Target: a bacterial cupin type-2 domain-containing protein, with sequence MQTGHLLTPLPPAGPDEALDTLLARGGVRIERIVSFGQASPEGFWYDQAEDEFVVLLSGAATLRFDDGREVQLTPGVWVDIPAHCRHRVEATAAGEPTVWLAVFWPAEAGEAEADQTDRTT

Starting minibinder: NLVEFTPARRAIFLARLENVLDWQEEMLRRGLARGEREEFVEAFERLVRLRFRRTGSDSPEVRELVAEALARGRGRIRDYFARQ

This is the structural model for those sequences.
């Protein structure tokens, strides 16, 4: 059995985000990510084979999806990101750490098959 | 607090590496890295470090995978800017 605290202590601020894998068991992966003002570089989109649930615990961020939608995240806001749903981090707070908790698990068969639109009937 | 480097975890790390390398290739193909080499190198290396930071210090295999991705990406960037 392990225990910990998501908001304290935080790693020191640096040029890179800090990523900690808290648990990887039974196909489920849980990560804490701490941002210090970083955002996705131009043209970068996350595109992953896993389903993801992400919640912001502290700070602020903006996620952008490739359909043009943006989500403003403040503490307590969560987002369900299905496999292959392309997204990017447009911004994270510059003046404070932003703490995310992300949960990943294997996509079920058929979840990432929205492009089956070639069935036009 | 180490998480085992299972075959399933390895596959996830490889997919994350390929996502970053695909981004790099797209940016080079579109010519968007022109005139911004240092920023482009830093962005690439930051994405690689983000994806693999925790595991790179504790597993020789993860360190080798990361080193290979860095070498591939730095090589592509070098070749692109040498032709500018």

All structures and binding effects are predicted from modelled interfaces rather than measured.

## Design 1: Val20Leu

Binder Val20, in helix 1, only grazes target Phe44. With Val20Leu, the predicted interaction is severely undermined. The model finds no reliable binding mode, possibly because there is no room for the longer side chain.

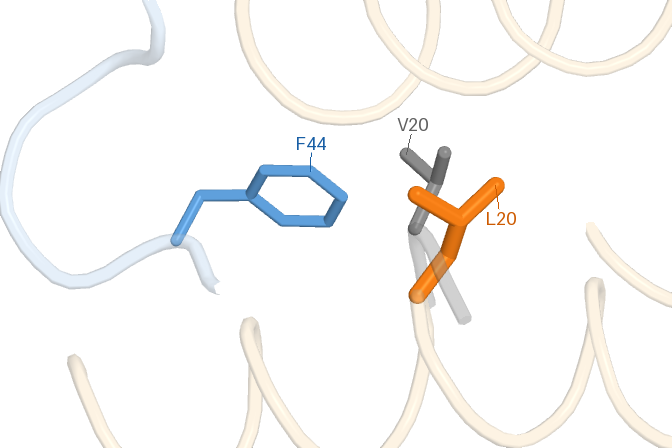
Val20Leu beside target Phe44, with the old side chain gray, the new one orange and target residues blue. Throughout, dashed lines are the polar contacts of just the one model drawn; a bond that most other predictions lack is treated as absent in the text.

## Design 2: Arg16Ala

Arg16Ala truncates a helix 1 arginine that forms a salt bridge with target Glu31 and lies near target Arg29. The result is a large predicted regression from the baseline. The binder cannot be placed with confidence, which suggests that a methyl group is too short or too nonpolar for this charged patch.

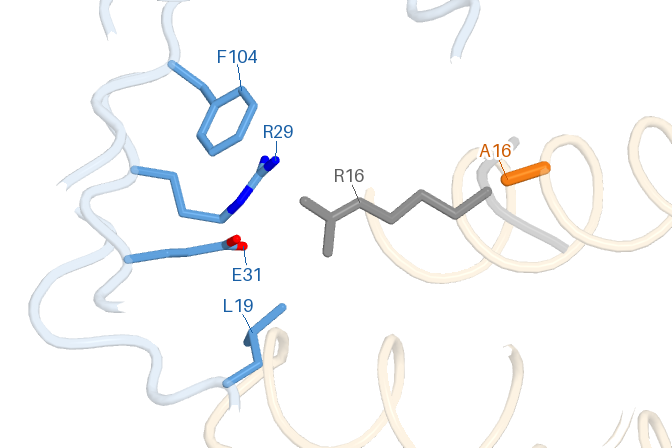
Arg16Ala overlaid on the baseline pose, with target Leu19, Arg29, Glu31 and Phe104.

## Design 3: Leu47Trp

Binder Leu47, in helix 2, rests against target Pro41 and Phe44. The modelled grip of the Leu47Trp variant loosens sharply. No dependable complex emerges, and the indole is probably too bulky for the space leucine fills.

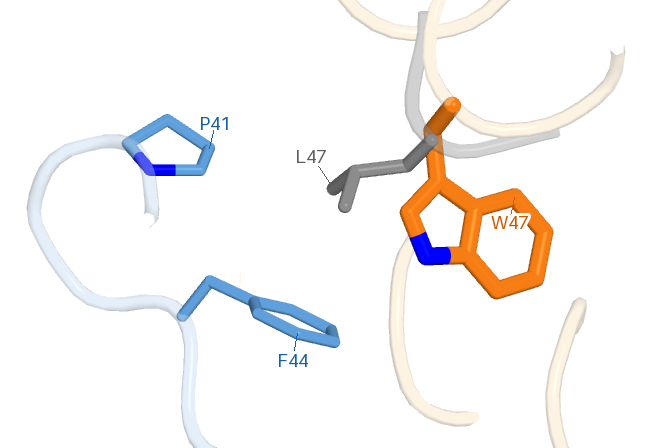
Leu47Trp overlaid on the baseline pose, with target Pro41 and Phe44.

## Design 4: Arg46Ile

Binder Arg46, in helix 2, makes marginal contact with target Pro15 and Asp16. Arg46Ile undermines the predicted interaction. The binder's placement becomes uncertain, perhaps because a branched hydrocarbon is a poor neighbor for the aspartate's carboxylate.

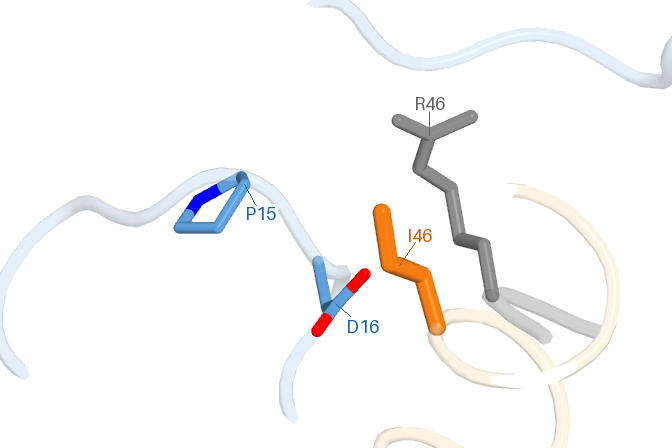
Arg46Ile overlaid on the baseline pose, with target Pro15 and Asp16.

## Design 5: Trp23Val

Binder Trp23, in helix 1, lies against target Pro41, Gly43 and Phe44 and hydrogen-bonds to the backbone of target Glu42. Trp23Val falls far below the baseline in predicted binding. No clear binding mode remains, plausibly because valine can neither cover this loop nor donate the hydrogen bond.

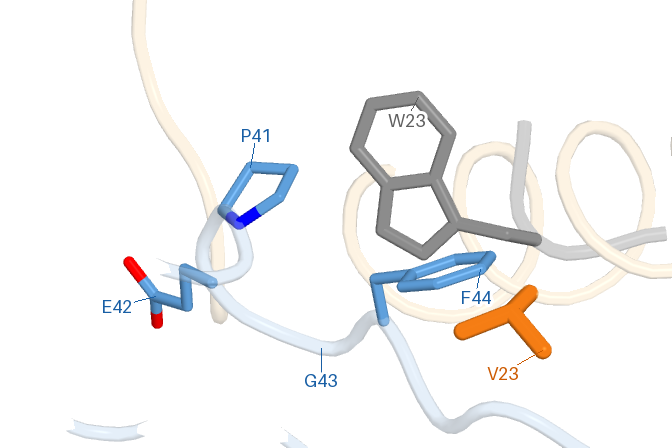
Trp23Val overlaid on the baseline pose, with target Pro41 through Phe44.

## Design 6: Arg54Val

Binder Arg54, in helix 2, brushes target Leu19, Asp20 and Thr21. With Arg54Val, the computed grip loosens greatly. The model cannot settle on a pose, a loss that such light contacts do not explain.

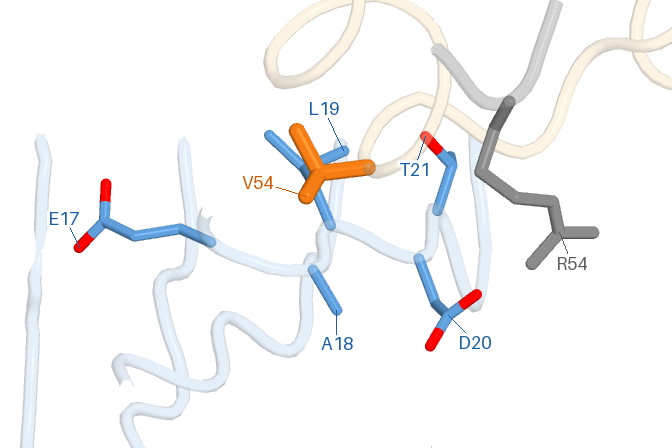
Arg54Val overlaid on the baseline pose, with target Glu17 through Thr21.

## Design 7: Trp23Leu

Trp23Leu puts a medium-sized aliphatic group where the binder's indole covers the target's Pro41–Phe44 loop. Due to this substitution, the predicted interaction is badly weakened. No trustworthy pose results, suggesting that hydrophobicity alone is insufficient here.

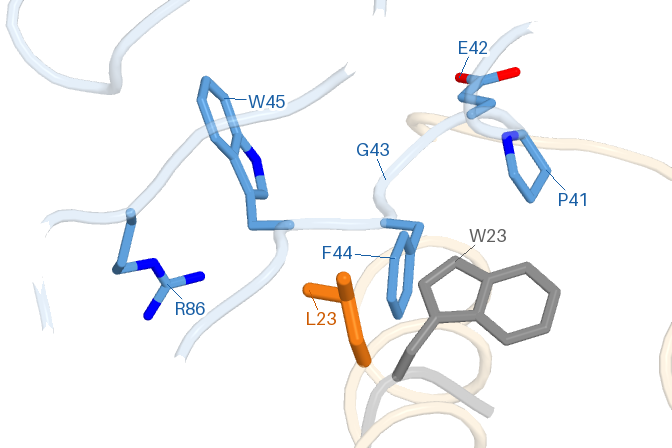
Trp23Leu overlaid on the baseline pose, with target Pro41 through Trp45 and Arg86.

## Design 8: Trp23His

Trp23His offers the same target loop a smaller aromatic ring that can still donate a hydrogen bond. Predicted binding regresses steeply from the baseline. The complex is poorly defined, and imidazole may be too small to reach the target backbone while also covering Pro41 and Phe44.

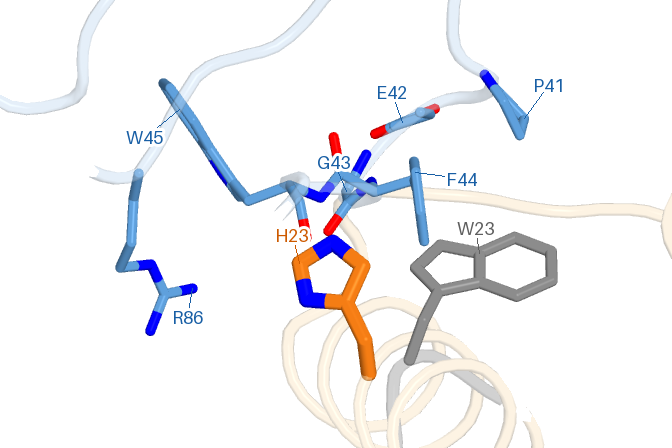
Trp23His overlaid on the baseline pose, with target Pro41 through Trp45 and Arg86.

## Design 9: Arg46Ser

Arg46Ser places a small polar residue where the binder's arginine skims target Pro15 and Asp16. The modelled grip tightens greatly, and this design becomes the baseline.

Ser46 hydrogen-bonds to target Asp16, so a short hydroxyl-bearing side chain probably fits this loop better than arginine or isoleucine. Elsewhere, binder Arg16 switches its salt bridge from target Glu31 to Glu50, and binder Arg54 settles against target Leu19. Binder Ile12 loses contact with target Arg29, while binder Glu42 approaches the like-charged target Asp16. Part of the gain may therefore come from a wider adjustment of the interface.

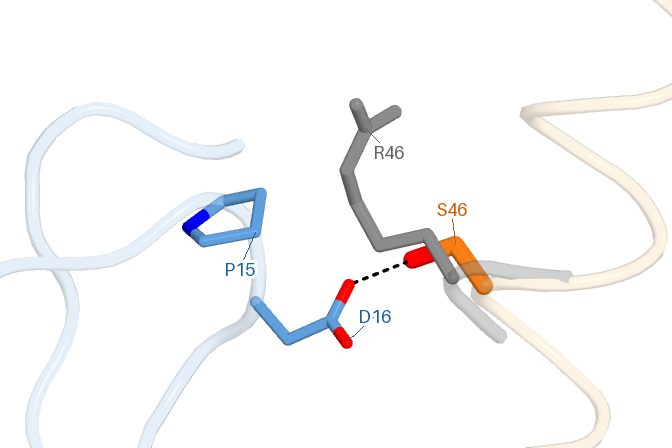
Arg46Ser with target Pro15 and Asp16.

## Design 10: Met27Val

Binder Met27, in helix 1, leans on target Glu42. Met27Val strongly undermines the predicted interaction. Valine scarcely reaches that glutamate, and packing is also lost between binder Ala43 and target Pro41 and between binder Arg54 and target Glu31. Methionine's length may help seat both helices.

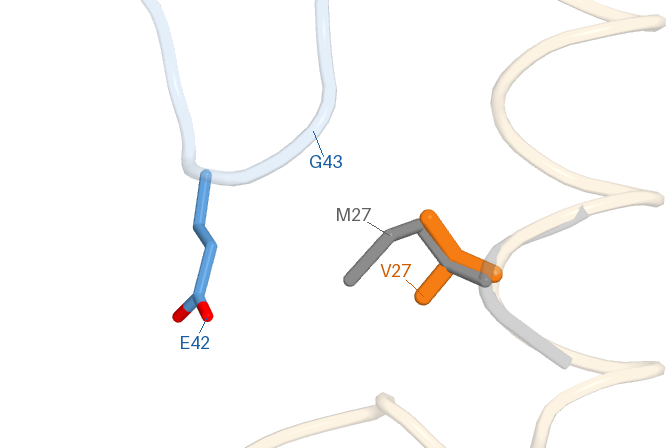
Met27Val with target Glu42 and Gly43.

## Design 11: Trp23Val with Ser46

Trp23Val removes the binder's indole from the target's Pro41–Phe44 loop, this time with Ser46 present. The design is a large predicted step back from the baseline. No reliable pose is found, so the serine's hydrogen bond apparently cannot compensate for the missing ring.

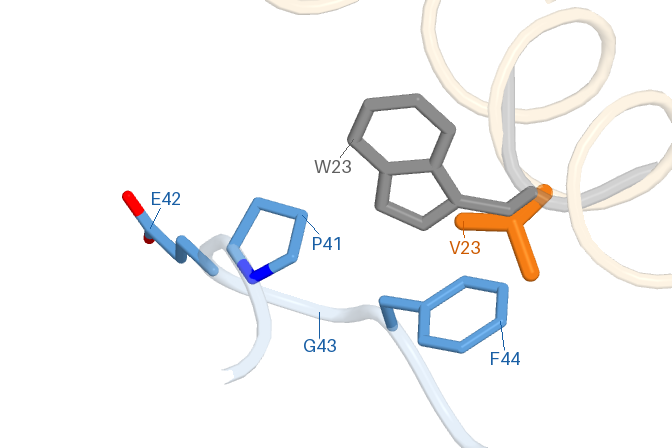
Trp23Val overlaid on the baseline pose, with target Pro41 through Phe44.

## Design 12: Leu47His

Leu47His introduces a polar ring where the binder's leucine meets target Pro41 and Phe44. The expected grip slackens considerably. The binding mode is unresolved, and histidine likely matches this nonpolar surface poorly in both shape and polarity.

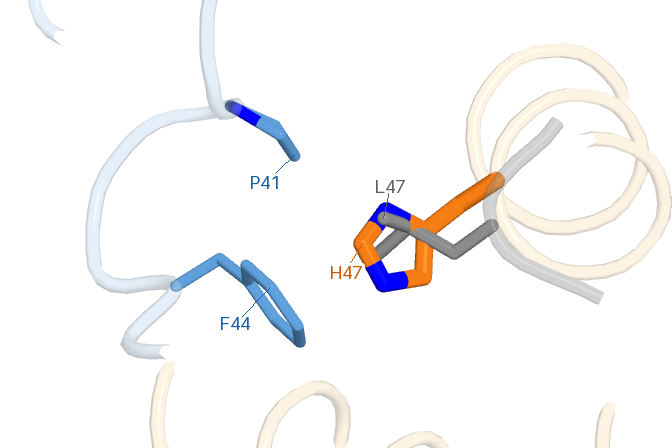
Leu47His overlaid on the baseline pose, with target Pro41 and Phe44.

## Design 13: Leu47Gln

Leu47Gln exchanges the same leucine, against target Pro41 and Phe44, for a flexible amide. As a result, the predicted interaction is greatly weakened. Gln47 keeps the contact with Pro41 but loses Phe44, which binder Arg51 now lies against, and binder Ala43 leaves target Pro41. Together with the tryptophan and histidine variants, this points to a need for a moderately sized nonpolar side chain.

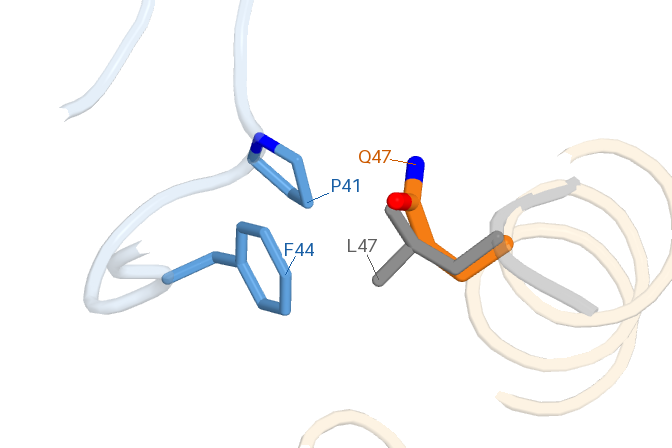
Leu47Gln with target Pro41 and Phe44.

## Design 14: Arg53Glu

Binder Arg53, in helix 2, forms a salt bridge with target Asp16 and a hydrogen bond to the backbone of target Glu17. Arg53Glu is a major predicted regression from the baseline. No convincing complex forms in the model, probably because the reversed charge turns attraction to this acidic loop into repulsion.

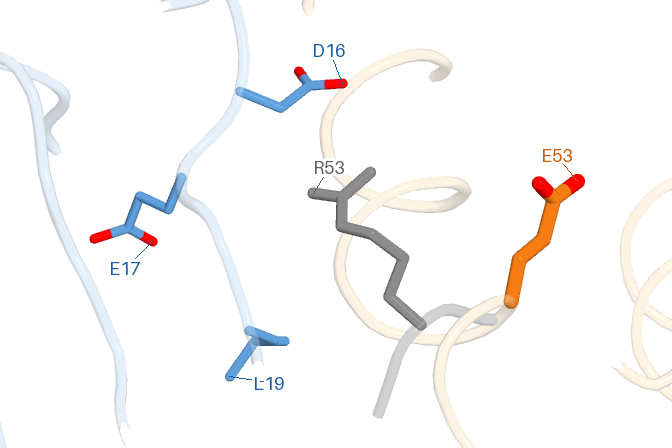
Arg53Glu overlaid on the baseline pose, with target Asp16, Glu17 and Leu19.

## Design 15: Arg51Glu

Binder Arg51, in helix 2, lightly contacts target Phe44 and Tyr46. The predicted grip of the Arg51Glu variant tightens, and the substitution joins Arg46Ser in the baseline.

Glu51 itself only grazes target Tyr46, so its direct contacts do not account for the gain. In helix 1, binder Arg16 adds a hydrogen bond to target Gln48, and binder Val20 takes over from Asn19 in packing against target Phe44. The benefit may be indirect, arising from a small shift in how that helix sits.

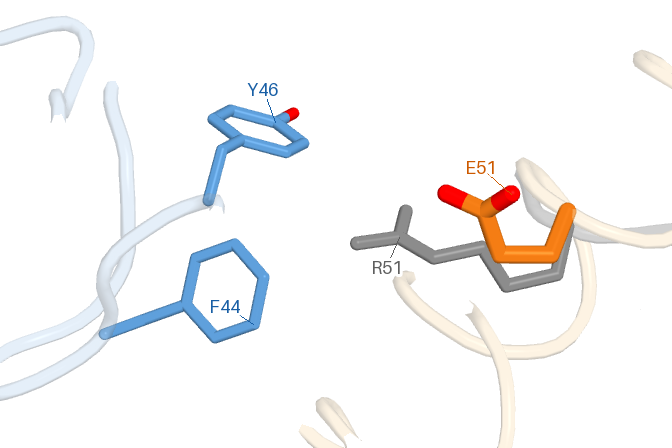
Arg51Glu with target Phe44 and Tyr46.

## Design 16: Arg16Asn

Binder Arg16 now pairs with target Glu50, hydrogen-bonds to target Gln48 and remains near target Arg29. Arg16Asn leaves the predicted interaction essentially undisturbed and is not carried forward.

Asn16 only skirts target Asp47, Gln48 and Ala49, and binder Arg54 loses its packing against target Glu31. However, binder Arg9 and Arg53 gain salt bridges to target Glu50 and Asp16, respectively, and binder Leu50 meets target Tyr46. These contacts, with less repulsion from Arg29, may offset the losses. The contrast with alanine could reflect either asparagine's polarity or the different baseline.

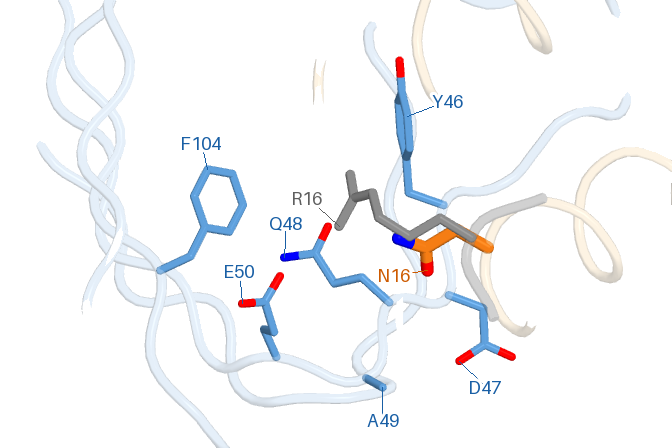
Arg16Asn with target Tyr46 through Glu50 and Phe104.

## Design 17: Trp23Arg

Trp23Arg puts a long, positively charged side chain where the binder's indole covers the target's Pro41–Phe44 loop and bonds to its backbone. The modelled grip loosens drastically.

Of the tryptophan's contacts, Arg23 retains only target Phe44, and it sits near the like-charged target Arg86. Binder Ser46 also loses its hydrogen bond to target Asp16. New contacts from binder Met27 to target Gly43 and from binder Arg54 to target Thr21 evidently do not compensate. The broad, neutral indole appears to suit this loop better than any replacement tried.

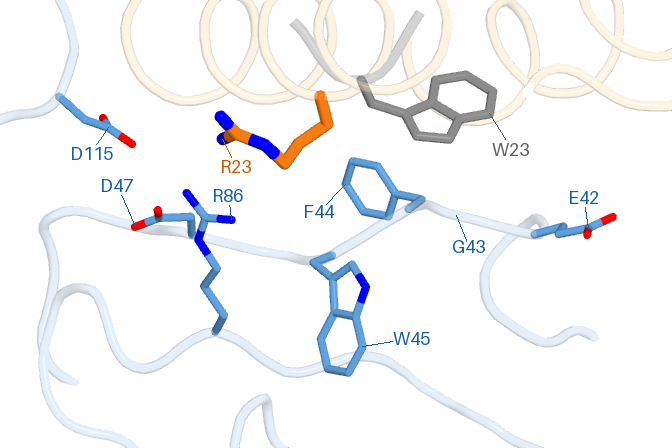
Trp23Arg with target Glu42 through Trp45, Asp47 and Arg86.

## Overall result

Design 15, carrying Arg46Ser and Arg51Glu, is the best of the series and is predicted to bind far better than the starting minibinder.

Final sequence: NLVEFTPARRAIFLARLENVLDWQEEMLRRGLARGEREEFVEAFESLVRLEFRRTGSDSPEVRELVAEALARGRGRIRDYFARQ

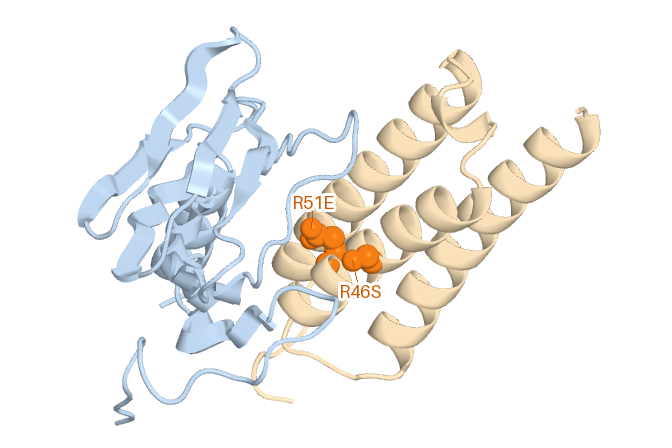
The final complex, with the target pale blue, the binder pale orange, and binder Ser46 and Glu51 as orange spheres.

## What the target favors

The predictions favor close coverage of the target's Pro41–Phe44 loop. Binder position 23 does best with tryptophan, which combines a broad ring with a hydrogen bond to the backbone. Around it, the preferred residues are a medium-sized nonpolar leucine at 47, a compact valine at 20 and a long methionine at 27.

At the acidic loop around target Asp16, the models favor a small hydrogen-bonding serine at binder position 46, supported by arginines at 49 and 53. Binder Arg54 reaches the target's strands, lying against Leu19 and Arg29 and pairing with Glu31. Binder position 51 does better with glutamate than arginine, and position 16 accepts either arginine or asparagine in the final background.

The predictions argue against replacing binder Trp23, adding bulk at 20 or 47, or making 47 polar. They also disfavor valine at 27 or 54, alanine at 16, isoleucine at 46 and a negative charge at 53.